Designing an antibody against SH3BGRL

The target is the human adapter protein SH3BGRL: VIRVYIASSSGSTAIKKKQQDVLGFLEANKIGFEEKDIAANEENRKWMRENVPENSRPATGYPLPPQIFNESQYRGDYDAFFEARENNAVYAFLGLTAPPGSKEAEVQAKQQA

The starting antibody Fv, with heavy (HC) and light (LC) chains each numbered sequentially: VH: EVQLVESGAEVKKPGSSVKVSCKASGGTFSSYAISWVRQAPGQGPEWMGWIIPILGIAKYAPKFQGRVTITADDFAGTVYMELSSLRSEDTAMYYCARDSSGWYEFDYWGKGTTVTVSS VL: QSVLTQPPSVSAAPGQKVTISCSGSSSNIGNNYVSWYQQLPGTAPKLLIYENNKRPSGIPDRFSGSKSGTSATLGITGLQTGDEANYYCGTWDSSLSAYEVFGGGTKLTVL

A model of the two together, with the target as the first chain:
């Protein structure tokens, strides 16, 4: 299960837009996911801060939502998601198999060849 | 109901520092931008900076960059503002205020706390 | 001098209407939401108008806001003696990095 850590309320319009972009893509592509809200839920906030790898944390402050996991495996932040989408590699980024007939499935098949 | 309470009034000497706290109750606090705004006697409000506690992101007005530090303990529901190298013109009422919209629209204000800088 | 310019004072009789202006630039009022605050003597500022012309719950409709170009206006009709206060406009300035700026304030006297 894809798990997306988000803040349901935030003082940052940029964060709200990034969260909507990620969740909207998952919904549009019928990819199953769970939202993990860090604004109202202290356990989710603590877990996210502890489980984003150290080399993926900012120099100051905390890792910013959205943060994307497949189960407990870290996949990346918004910038990683955006780059994956620009390269037709979102399913690989999520640790999923791309749909048959998609451009991304073609790329995956070539890499295995 | 959201309530914001600043720490008590302080009298400081020039060149020293002051750290003021703001404690929130009655609602979600840590996910909103919390600003510090000061007002010298007979003057308009002056925005100093904000923090979003759950994100650990702070931003400062250009005038105060380098002299102000805003921090938070998001589990305690408390925000702090520290102003260094105090001068007599820093004498003012200091407010914390919540921006619920993210568009610098301060819908909740504390009662304010006085910082007096005198020799 | 404040980035946002307000007249220092206005006055009118009970029951009348006043307007309070706030002048800025394209980097603040021209492109960004304007808010207005009332500050009664000895109290913290109170939000009167947000998003240029919207009122928070509990603010009567005799308070109104508008914006045109780089100028914003607070209107108050049906003046009451309890309206005697300082009024401040606020918006953010995005010329370098977004930061909040306020007007210097307008003292309303109800005679």
């Amino acid at each position: 299960v894809i798990r997306v850590y988000i803040a349901s309320s935030s003082g940052s319009t940029a964060i709200k837009k990034k969260q909507q972009d990620v969740l909207g893509f998952l919904e549009a592509n019928k990819i199953g996911f769970e939202e993990k809200d860090i604004a109202a839920n202290e356990e989710n906030r603590k877990w996210m801060r502890e489980n984003v790898p150290e080399n993926s944390r900012p120099a100051t402050g905390y890792p910013l939502p959205p943060q994307i996991f497949n189960e407990s495996q870290y996949r990346g932040d918004y910038d990683a998601f955006f780059e994956a989408r620009e390269n037709n590699a979102v399913y690989a980024f999520l640790g999923l198999t791309a749909p048959p007939g998609s451009k991304e499935a073609e790329v995956q098949a070539k890499q295995q060849a | 109901e959201v309530q914001l309470v600043e720490s008590g009034a302080e009298v400081k000497k020039p060149g020293s520092s002051v750290k003021v706290s703001c404690k929130a109750s009655g609602g979600t606090f840590s996910s909103y931008a919390i600003s510090w705004v000061r007002q010298a006697p007979g003057q308009g409000p002056e925005w100093m900076g904000w923090i979003i506690p759950i994100l650990g992101i702070a931003k400062y007005a250009p005038k105060f960059q380098g002299r102000v530090t805003i921090t938070a303990d998001d589990f305690a529901g408390t925000v702090y503002m520290e102003l260094s190298s105090l001068r007599s013109e820093d004498t003012a009422m200091y407010y914390c205020a919540r921006d619920s919209s993210g568009w610098y629209e301060f819908d909740y204000w504390g009662k304010g706390t006085t910082v007096t800088v005198s020799s | 001098q404040s980035v946002l310019t307000q007249p220092p004072s206005v006055s009118a009789a009970p029951g009348q209407k006043v307007t309070i202006s706030c002048s800025g630039s394209s980097s603040n009022i021209g492109n960004n939401y304007v808010s207005w605050y009332q500050q009664l003597p000895g109290t913290a500022p109170k939000l009167l108008i947000y998003e240029n012309n919207k009122r928070p719950s509990g603010i009567p409709d005799r308070f109104s806001g508008s914006k045109s170009g780089t100028s914003a206006t607070l209107g108050i009709t049906g003046l009451q003696t309890g309206d005697e206060a300082n009024y401040y406009c606020g918006t953010w300035d995005s010329s370098l990095s977004a930061y909040e700026v306020f007007g210097g304030g307008t003292k309303l006297t109800v005679l």

All structures here are modeled, and every effect on binding is a prediction drawn from them rather than a measurement.

1. What happens with HC W50G + HC E105Y, which removes a large ring from CDR-H2 and trades an acid for a ring in CDR-H3? The starting antibody has no reliable placement on the target, so the old residues' contacts are unknown. Result: The variant ranks just as poorly, and its placement is also uncertain. The start remains the running best.

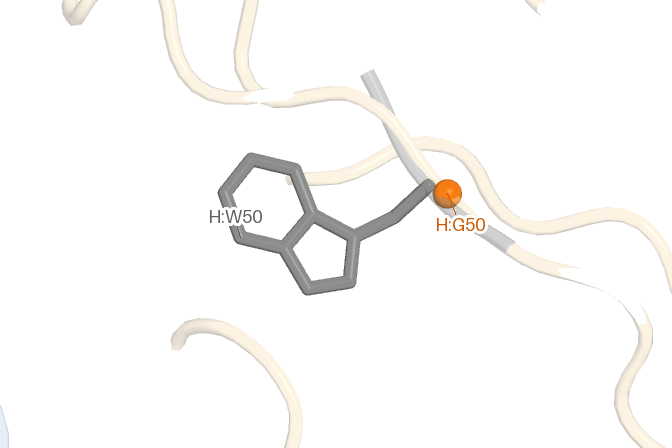
HC W50G, with no target residue near enough to draw; close-ups show old side chains in gray, new ones in orange and target residues in blue. Each close-up shows one of several predicted models, with close polar atoms joined by dashes; the discussion ignores those that don't recur across predictions.

2. How does HC I54D + HC L55Y fare? Two neighboring aliphatic residues in CDR-H2, neither with known partners, become an acid and an aromatic. Result: The ranking stays equally low and no dependable binding geometry emerges, so both mutations are dropped.

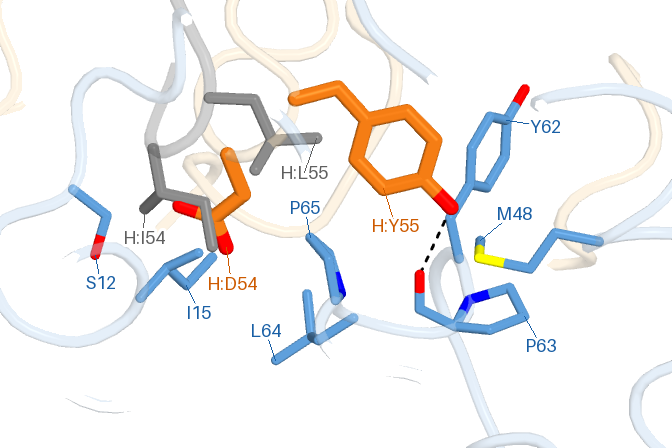
HC I54D + HC L55Y, with target residues including Ser12, Ile15, Tyr62 and Pro65.

3. What does HC W50G + HC I52D do? It replaces two hydrophobic CDR-H2 residues, whose contacts cannot be assigned, with glycine and a short acid. Result: The design ranks better and becomes the running best. Its placement is still too uncertain for contacts to explain why. HC W50G brings no gain in round 1, so the benefit may depend on HC Asp52 or on the pairing.

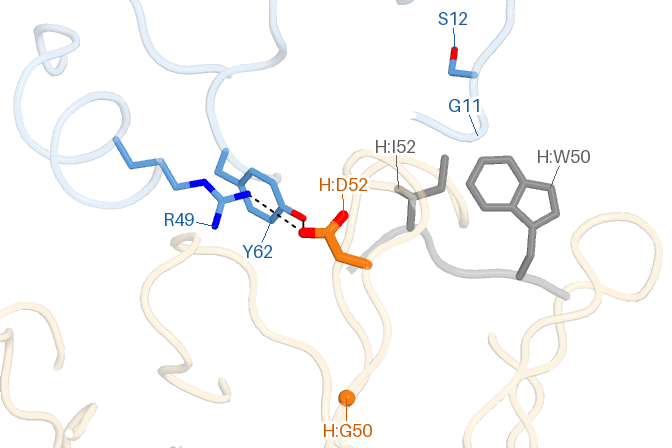
HC W50G + HC I52D, with target Gly11, Ser12, Arg49 and Tyr62.

4. What follows from HC D52I + LC A98N + LC E100V? This restores the CDR-H2 isoleucine, while CDR-L3 gains an amide and loses an acid. None of the old residues has trustworthy contacts. Result: Predicted affinity is about unchanged, and the complex stays unresolved. The set is not kept.

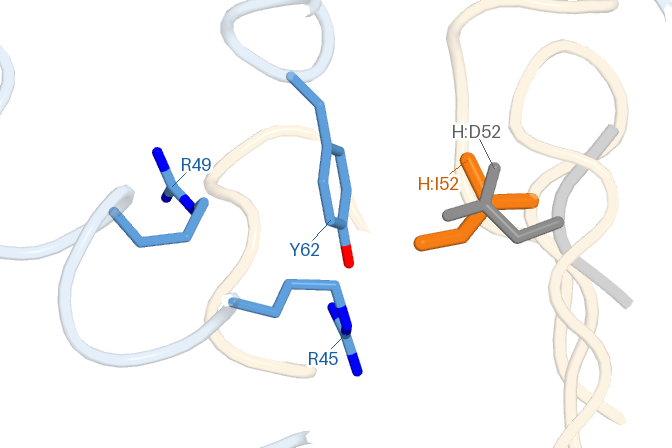
HC D52I, with target Arg45, Arg49 and Tyr62.

5. Where does HC S31N + HC R98K + LC S94R rank? Serines in CDR-H1 and CDR-L3 grow into asparagine and arginine, and one positive residue replaces another at the base of CDR-H3, all at sites without established partners. Result: It ranks about level with the running best, which stays. No reliable contacts appear.

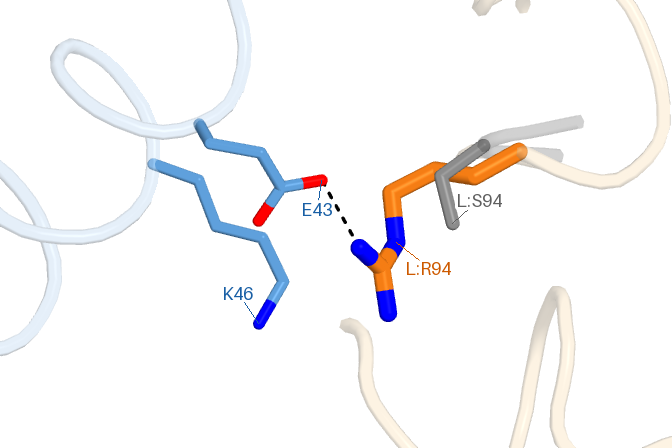
LC S94R, with target Glu43 and Lys46.

6. And what of HC S31N + LC K54R + LC S94R? The same two serines change, now alongside a CDR-L2 lysine whose contacts are equally unknown. Result: Predicted affinity decreases. This variant differs from round 5 only by lysine and arginine exchanges at two positions, and without a settled complex the difference has no structural explanation.

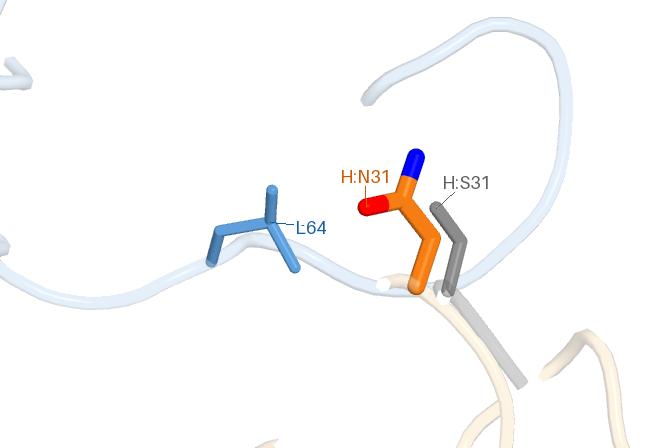
HC S31N, with target Leu64.

7. What is the effect of HC D52I + LC A98E + LC E100V? This repeats round 4, again without known contacts, but puts glutamate at LC position 98. Result: The variant ranks worse than the running best and cannot be placed reliably. Since only that position separates the two rounds, an acid seems less suitable there than a neutral amide in this background.

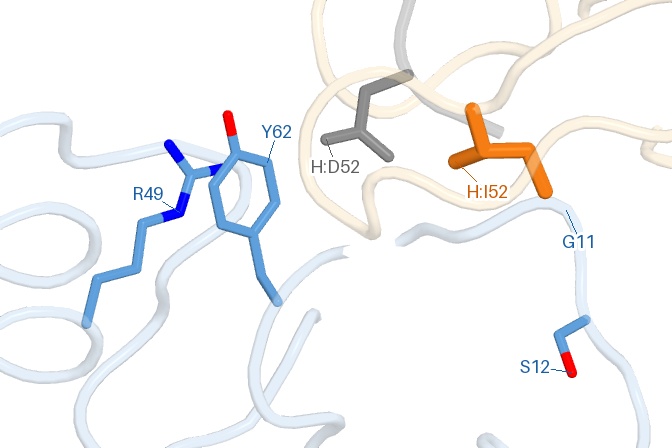
HC D52I, with target Gly11, Ser12, Arg49 and Tyr62.

8. How does the design respond to HC S31N + LC E51D? A CDR-H1 serine becomes an amide and a CDR-L2 acid shortens by one carbon; neither old residue has an assignable partner. Result: Predicted affinity increases, and both mutations join the running best. The antibody now takes a definite position, with LC Asp51 just reaching target Arg49 and HC Asn31 making no consistent contact. The shorter acid may sit more favorably beside that positive charge, but the contact is slight and neither mutation is tested alone.

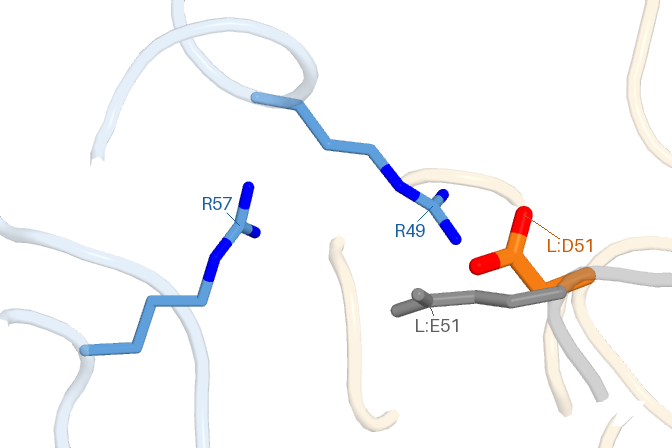
LC E51D, with target Arg49 and Arg57.

9. What comes of HC D52M + LC N31D? HC Asp52 hydrogen-bonds to target Tyr62, and LC Asn31 in CDR-L1 has a backbone hydrogen bond to target Lys46. Result: The pair is predicted to diminish binding, and the placement becomes uncertain again. Methionine cannot reproduce the aspartate's hydrogen bond, which may matter in this background, though the two mutations cannot be judged separately.

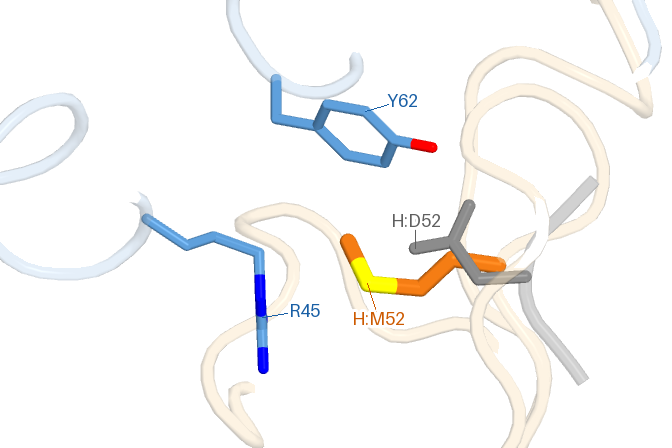
HC D52M, with target Arg45 and Tyr62.

10. How does HC T28P + HC G50S + HC R98K + LC N32D compare? The three HC residues have no persistent target contact, while LC Asn32 in CDR-L1 grazes target Lys46. Result: It ranks worse and loses the defined binding geometry. The HC mutations might alter loop shape indirectly, but the contacts do not identify a cause.

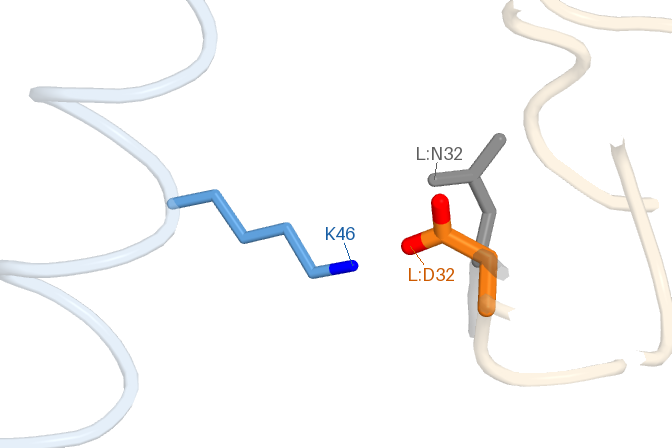
LC N32D, with target Lys46.

11. What happens with HC T28P + HC W103Y + LC D51E? HC Thr28 in CDR-H1 has no steady partner, HC Trp103 in CDR-H3 lies against target Arg45, Lys46 and Arg49, and LC Asp51 brushes that same Arg49. Result: Predicted affinity decreases, and no new contacts can be trusted. The set shrinks a contacting ring and undoes a round 8 mutation, so it may disturb the fit around target Arg49 in two ways.

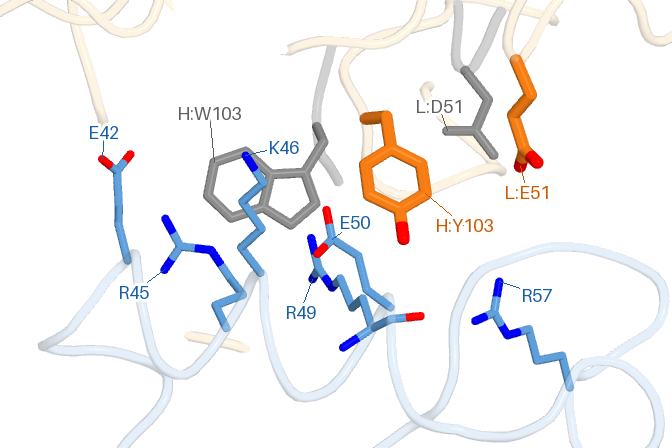
HC W103Y + LC D51E, with target residues including Arg45, Lys46, Arg49 and Arg57.

12. Where does HC D52M + HC R98K + LC N31D + LC N32D land? HC Asp52 bonds to target Tyr62, the two LC asparagines meet target Lys46 through a backbone bond and a light touch, and HC Arg98 has no regular target partner. Result: The design ranks worse, with an unreliable placement. Adding these two mutations to the round 9 pair does not rescue it.

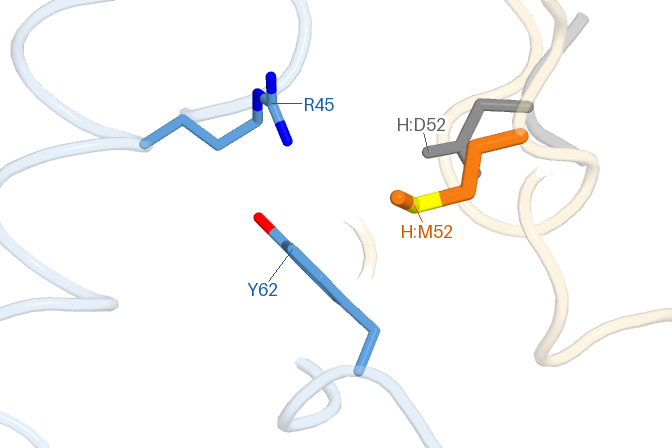
HC D52M, with target Arg45 and Tyr62.

13. What does HC W103Y do alone? The tryptophan rests on target Arg45, Lys46 and Arg49, and tyrosine offers a smaller aromatic ring with a hydroxyl. Result: This single mutation is predicted to diminish binding, and the complex is no longer well defined. The broad indole probably covers those long, positive side chains better than one ring can. HC Trp103 stays.

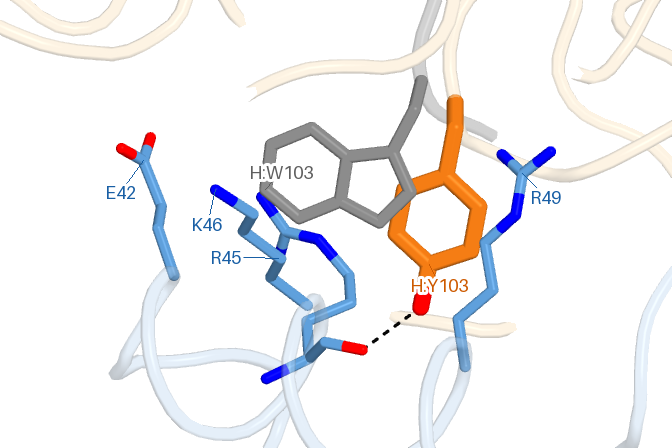
HC W103Y, with target Glu42, Arg45, Lys46 and Arg49.

14. How does HC T28P + HC S35H + HC D52M + LC N31D + LC N32D fare? HC Thr28 and HC Ser35 in CDR-H1 lack steady contacts, HC Asp52 bonds to target Tyr62, and both LC asparagines adjoin target Lys46. Result: It ranks better, and all five mutations are carried forward. HC Met52 nestles against target Arg45 and Tyr62. LC Asp31 keeps the backbone bond to target Lys46, while LC Asp32 forms a salt bridge with that lysine, despite lying near the like charge of target Glu50. HC Pro28 and HC His35 make no consistent contact. Elsewhere, HC Asn31 gains packing and hydrogen bonds with target Tyr62, as HC Pro53, Ile54 and Leu55 lose contacts with target Gly11, Pro65 and Ile38, respectively. The new packing and charge pairing plausibly help, yet the same methionine and aspartates appear in round 12. Their value seems to depend on the CDR-H1 mutations, on keeping HC Arg98, or on both.

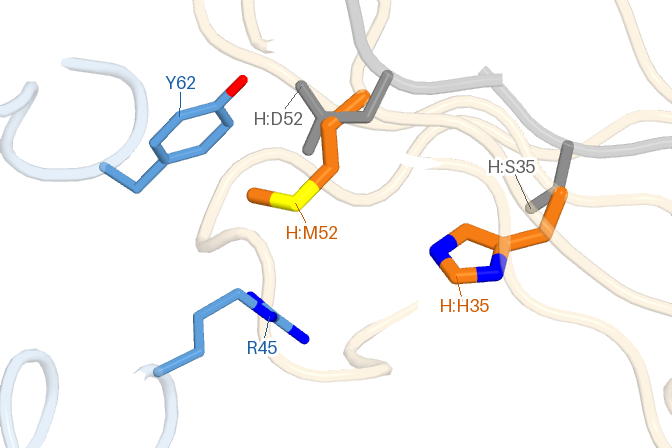
HC S35H + HC D52M, with target Arg45 and Tyr62.

15. What follows from HC A58T + LC K54R + LC S94R? HC Ala58 in CDR-H2 and LC Lys54 have no lasting target contact, and LC Ser94 only skims target Glu43. Result: Predicted affinity increases greatly, making this the running best. LC Arg94 forms a salt bridge with target Glu43, although it also approaches the positive target Lys46. HC Thr58 and LC Arg54 find no steady partners. LC Tyr33 gains packing and a hydrogen bond with target Glu50, while HC Ser100 loses a backbone bond to target Gly61 and LC Trp92 stops resting on target Lys46. The longer reach and opposite charge of LC Arg94 are a tempting explanation, but both LC mutations also occur in the lower-ranked round 6 design. The gain belongs to the trio in this background.

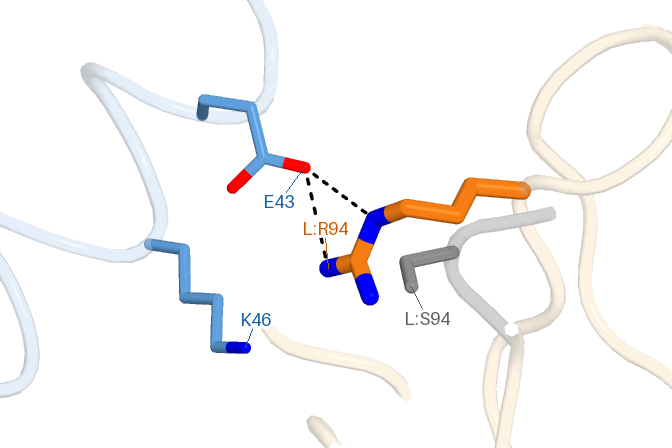
LC S94R, with target Glu43 and Lys46.

16. What is the effect of HC H35S? It restores the original serine in place of a histidine that has no stable target contact. Result: The ranking is about the same, and the running best keeps histidine. HC Ser35 likewise has no steady partner. HC Tyr104 gains a hydrogen bond to target Arg45, while HC Asn31 loses contacts along target Thr60 to Tyr62. The histidine appears dispensable at this stage.

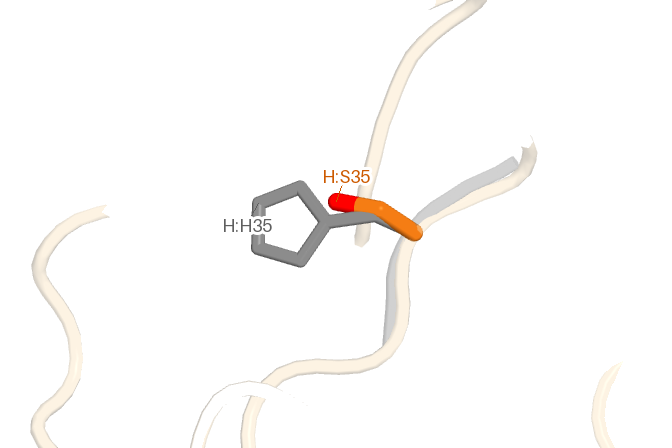
HC H35S, with no target residue near enough to draw.

17. What does LC A98G do? It removes the methyl group of a CDR-L3 alanine that lightly contacts target Glu42. Result: Predicted affinity holds about steady, and the mutation is not kept. The glycine makes no consistent contact, HC Tyr104 loses its hydrogen bond to target Glu42, and LC Arg94 loses both its bridge to target Glu43 and its proximity to target Lys46. Lost attraction and relieved repulsion may offset each other, or that bridge may contribute little.

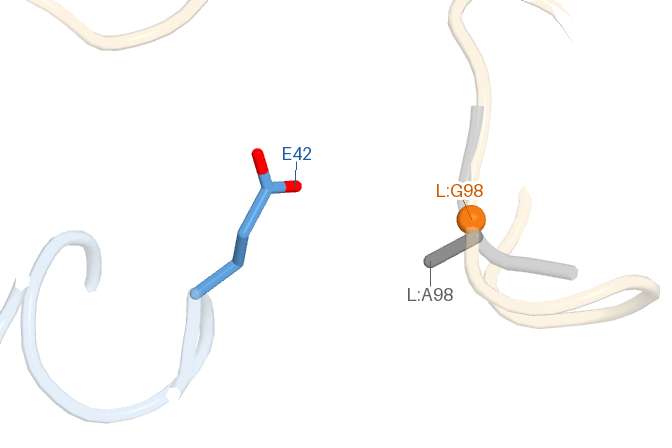
LC A98G, with target Glu42.

The overall best is the round 15 design, which ranks far better than the start and has an interface modeled with moderate confidence: VH: EVQLVESGAEVKKPGSSVKVSCKASGGPFSNYAIHWVRQAPGQGPEWMGGIMPILGITKYAPKFQGRVTITADDFAGTVYMELSSLRSEDTAMYYCARDSSGWYEFDYWGKGTTVTVSS VL: QSVLTQPPSVSAAPGQKVTISCSGSSSNIGDDYVSWYQQLPGTAPKLLIYDNNRRPSGIPDRFSGSKSGTSATLGITGLQTGDEANYYCGTWDRSLSAYEVFGGGTKLTVL

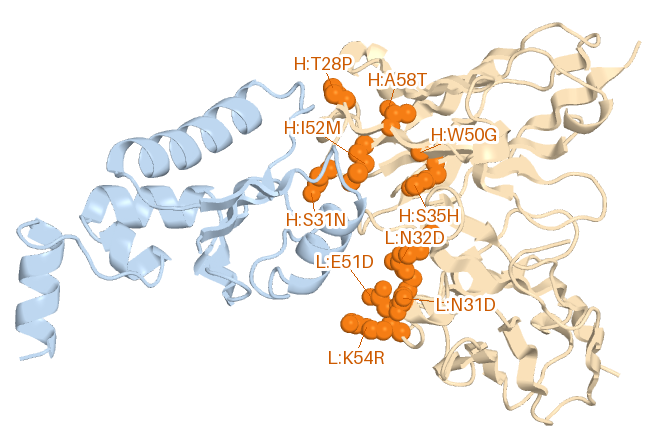
The final complex, with the target in pale blue, the binder in pale orange and side chains that differ from the start as orange spheres.

The predictions favor a binder that meets the target's charged helix with aromatic rings and complementary charges. HC Trp103 spans target Glu42, Arg45, Lys46 and Arg49, and its advantage over tyrosine is the best-isolated finding. Around it, acids at HC Glu105 and LC Asp51 pair with target Arg49, LC Asp32 pairs with target Lys46, and the basic LC Arg94 pairs with target Glu43. Aromatics able to donate hydrogen bonds also serve the target's acids: HC Tyr104 and LC Trp92 at Glu42, and LC Tyr33 at Glu50.

On the target's loops, the models favor hydrophobic packing and backbone hydrogen bonds. Target Tyr62 is central, touched by the nonpolar HC Met52 and Leu55 and bonded through its backbone to the small, polar HC Asn31 and Ser100. HC Ile54 covers target Ile15, and HC Ile57 covers target Ile38 and Ala39. Most of these roles rest on modeled contacts rather than single mutations.

The predictions argue against tyrosine at HC position 103 and, more tentatively, glutamate at LC position 98, whereas HC H35S and LC A98G make little difference. They also favor keeping the contacting residues together with their surrounding loop sequence, because HC Met52, the CDR-L1 aspartates and LC Arg94 all appear in both better-ranked and worse-ranked designs.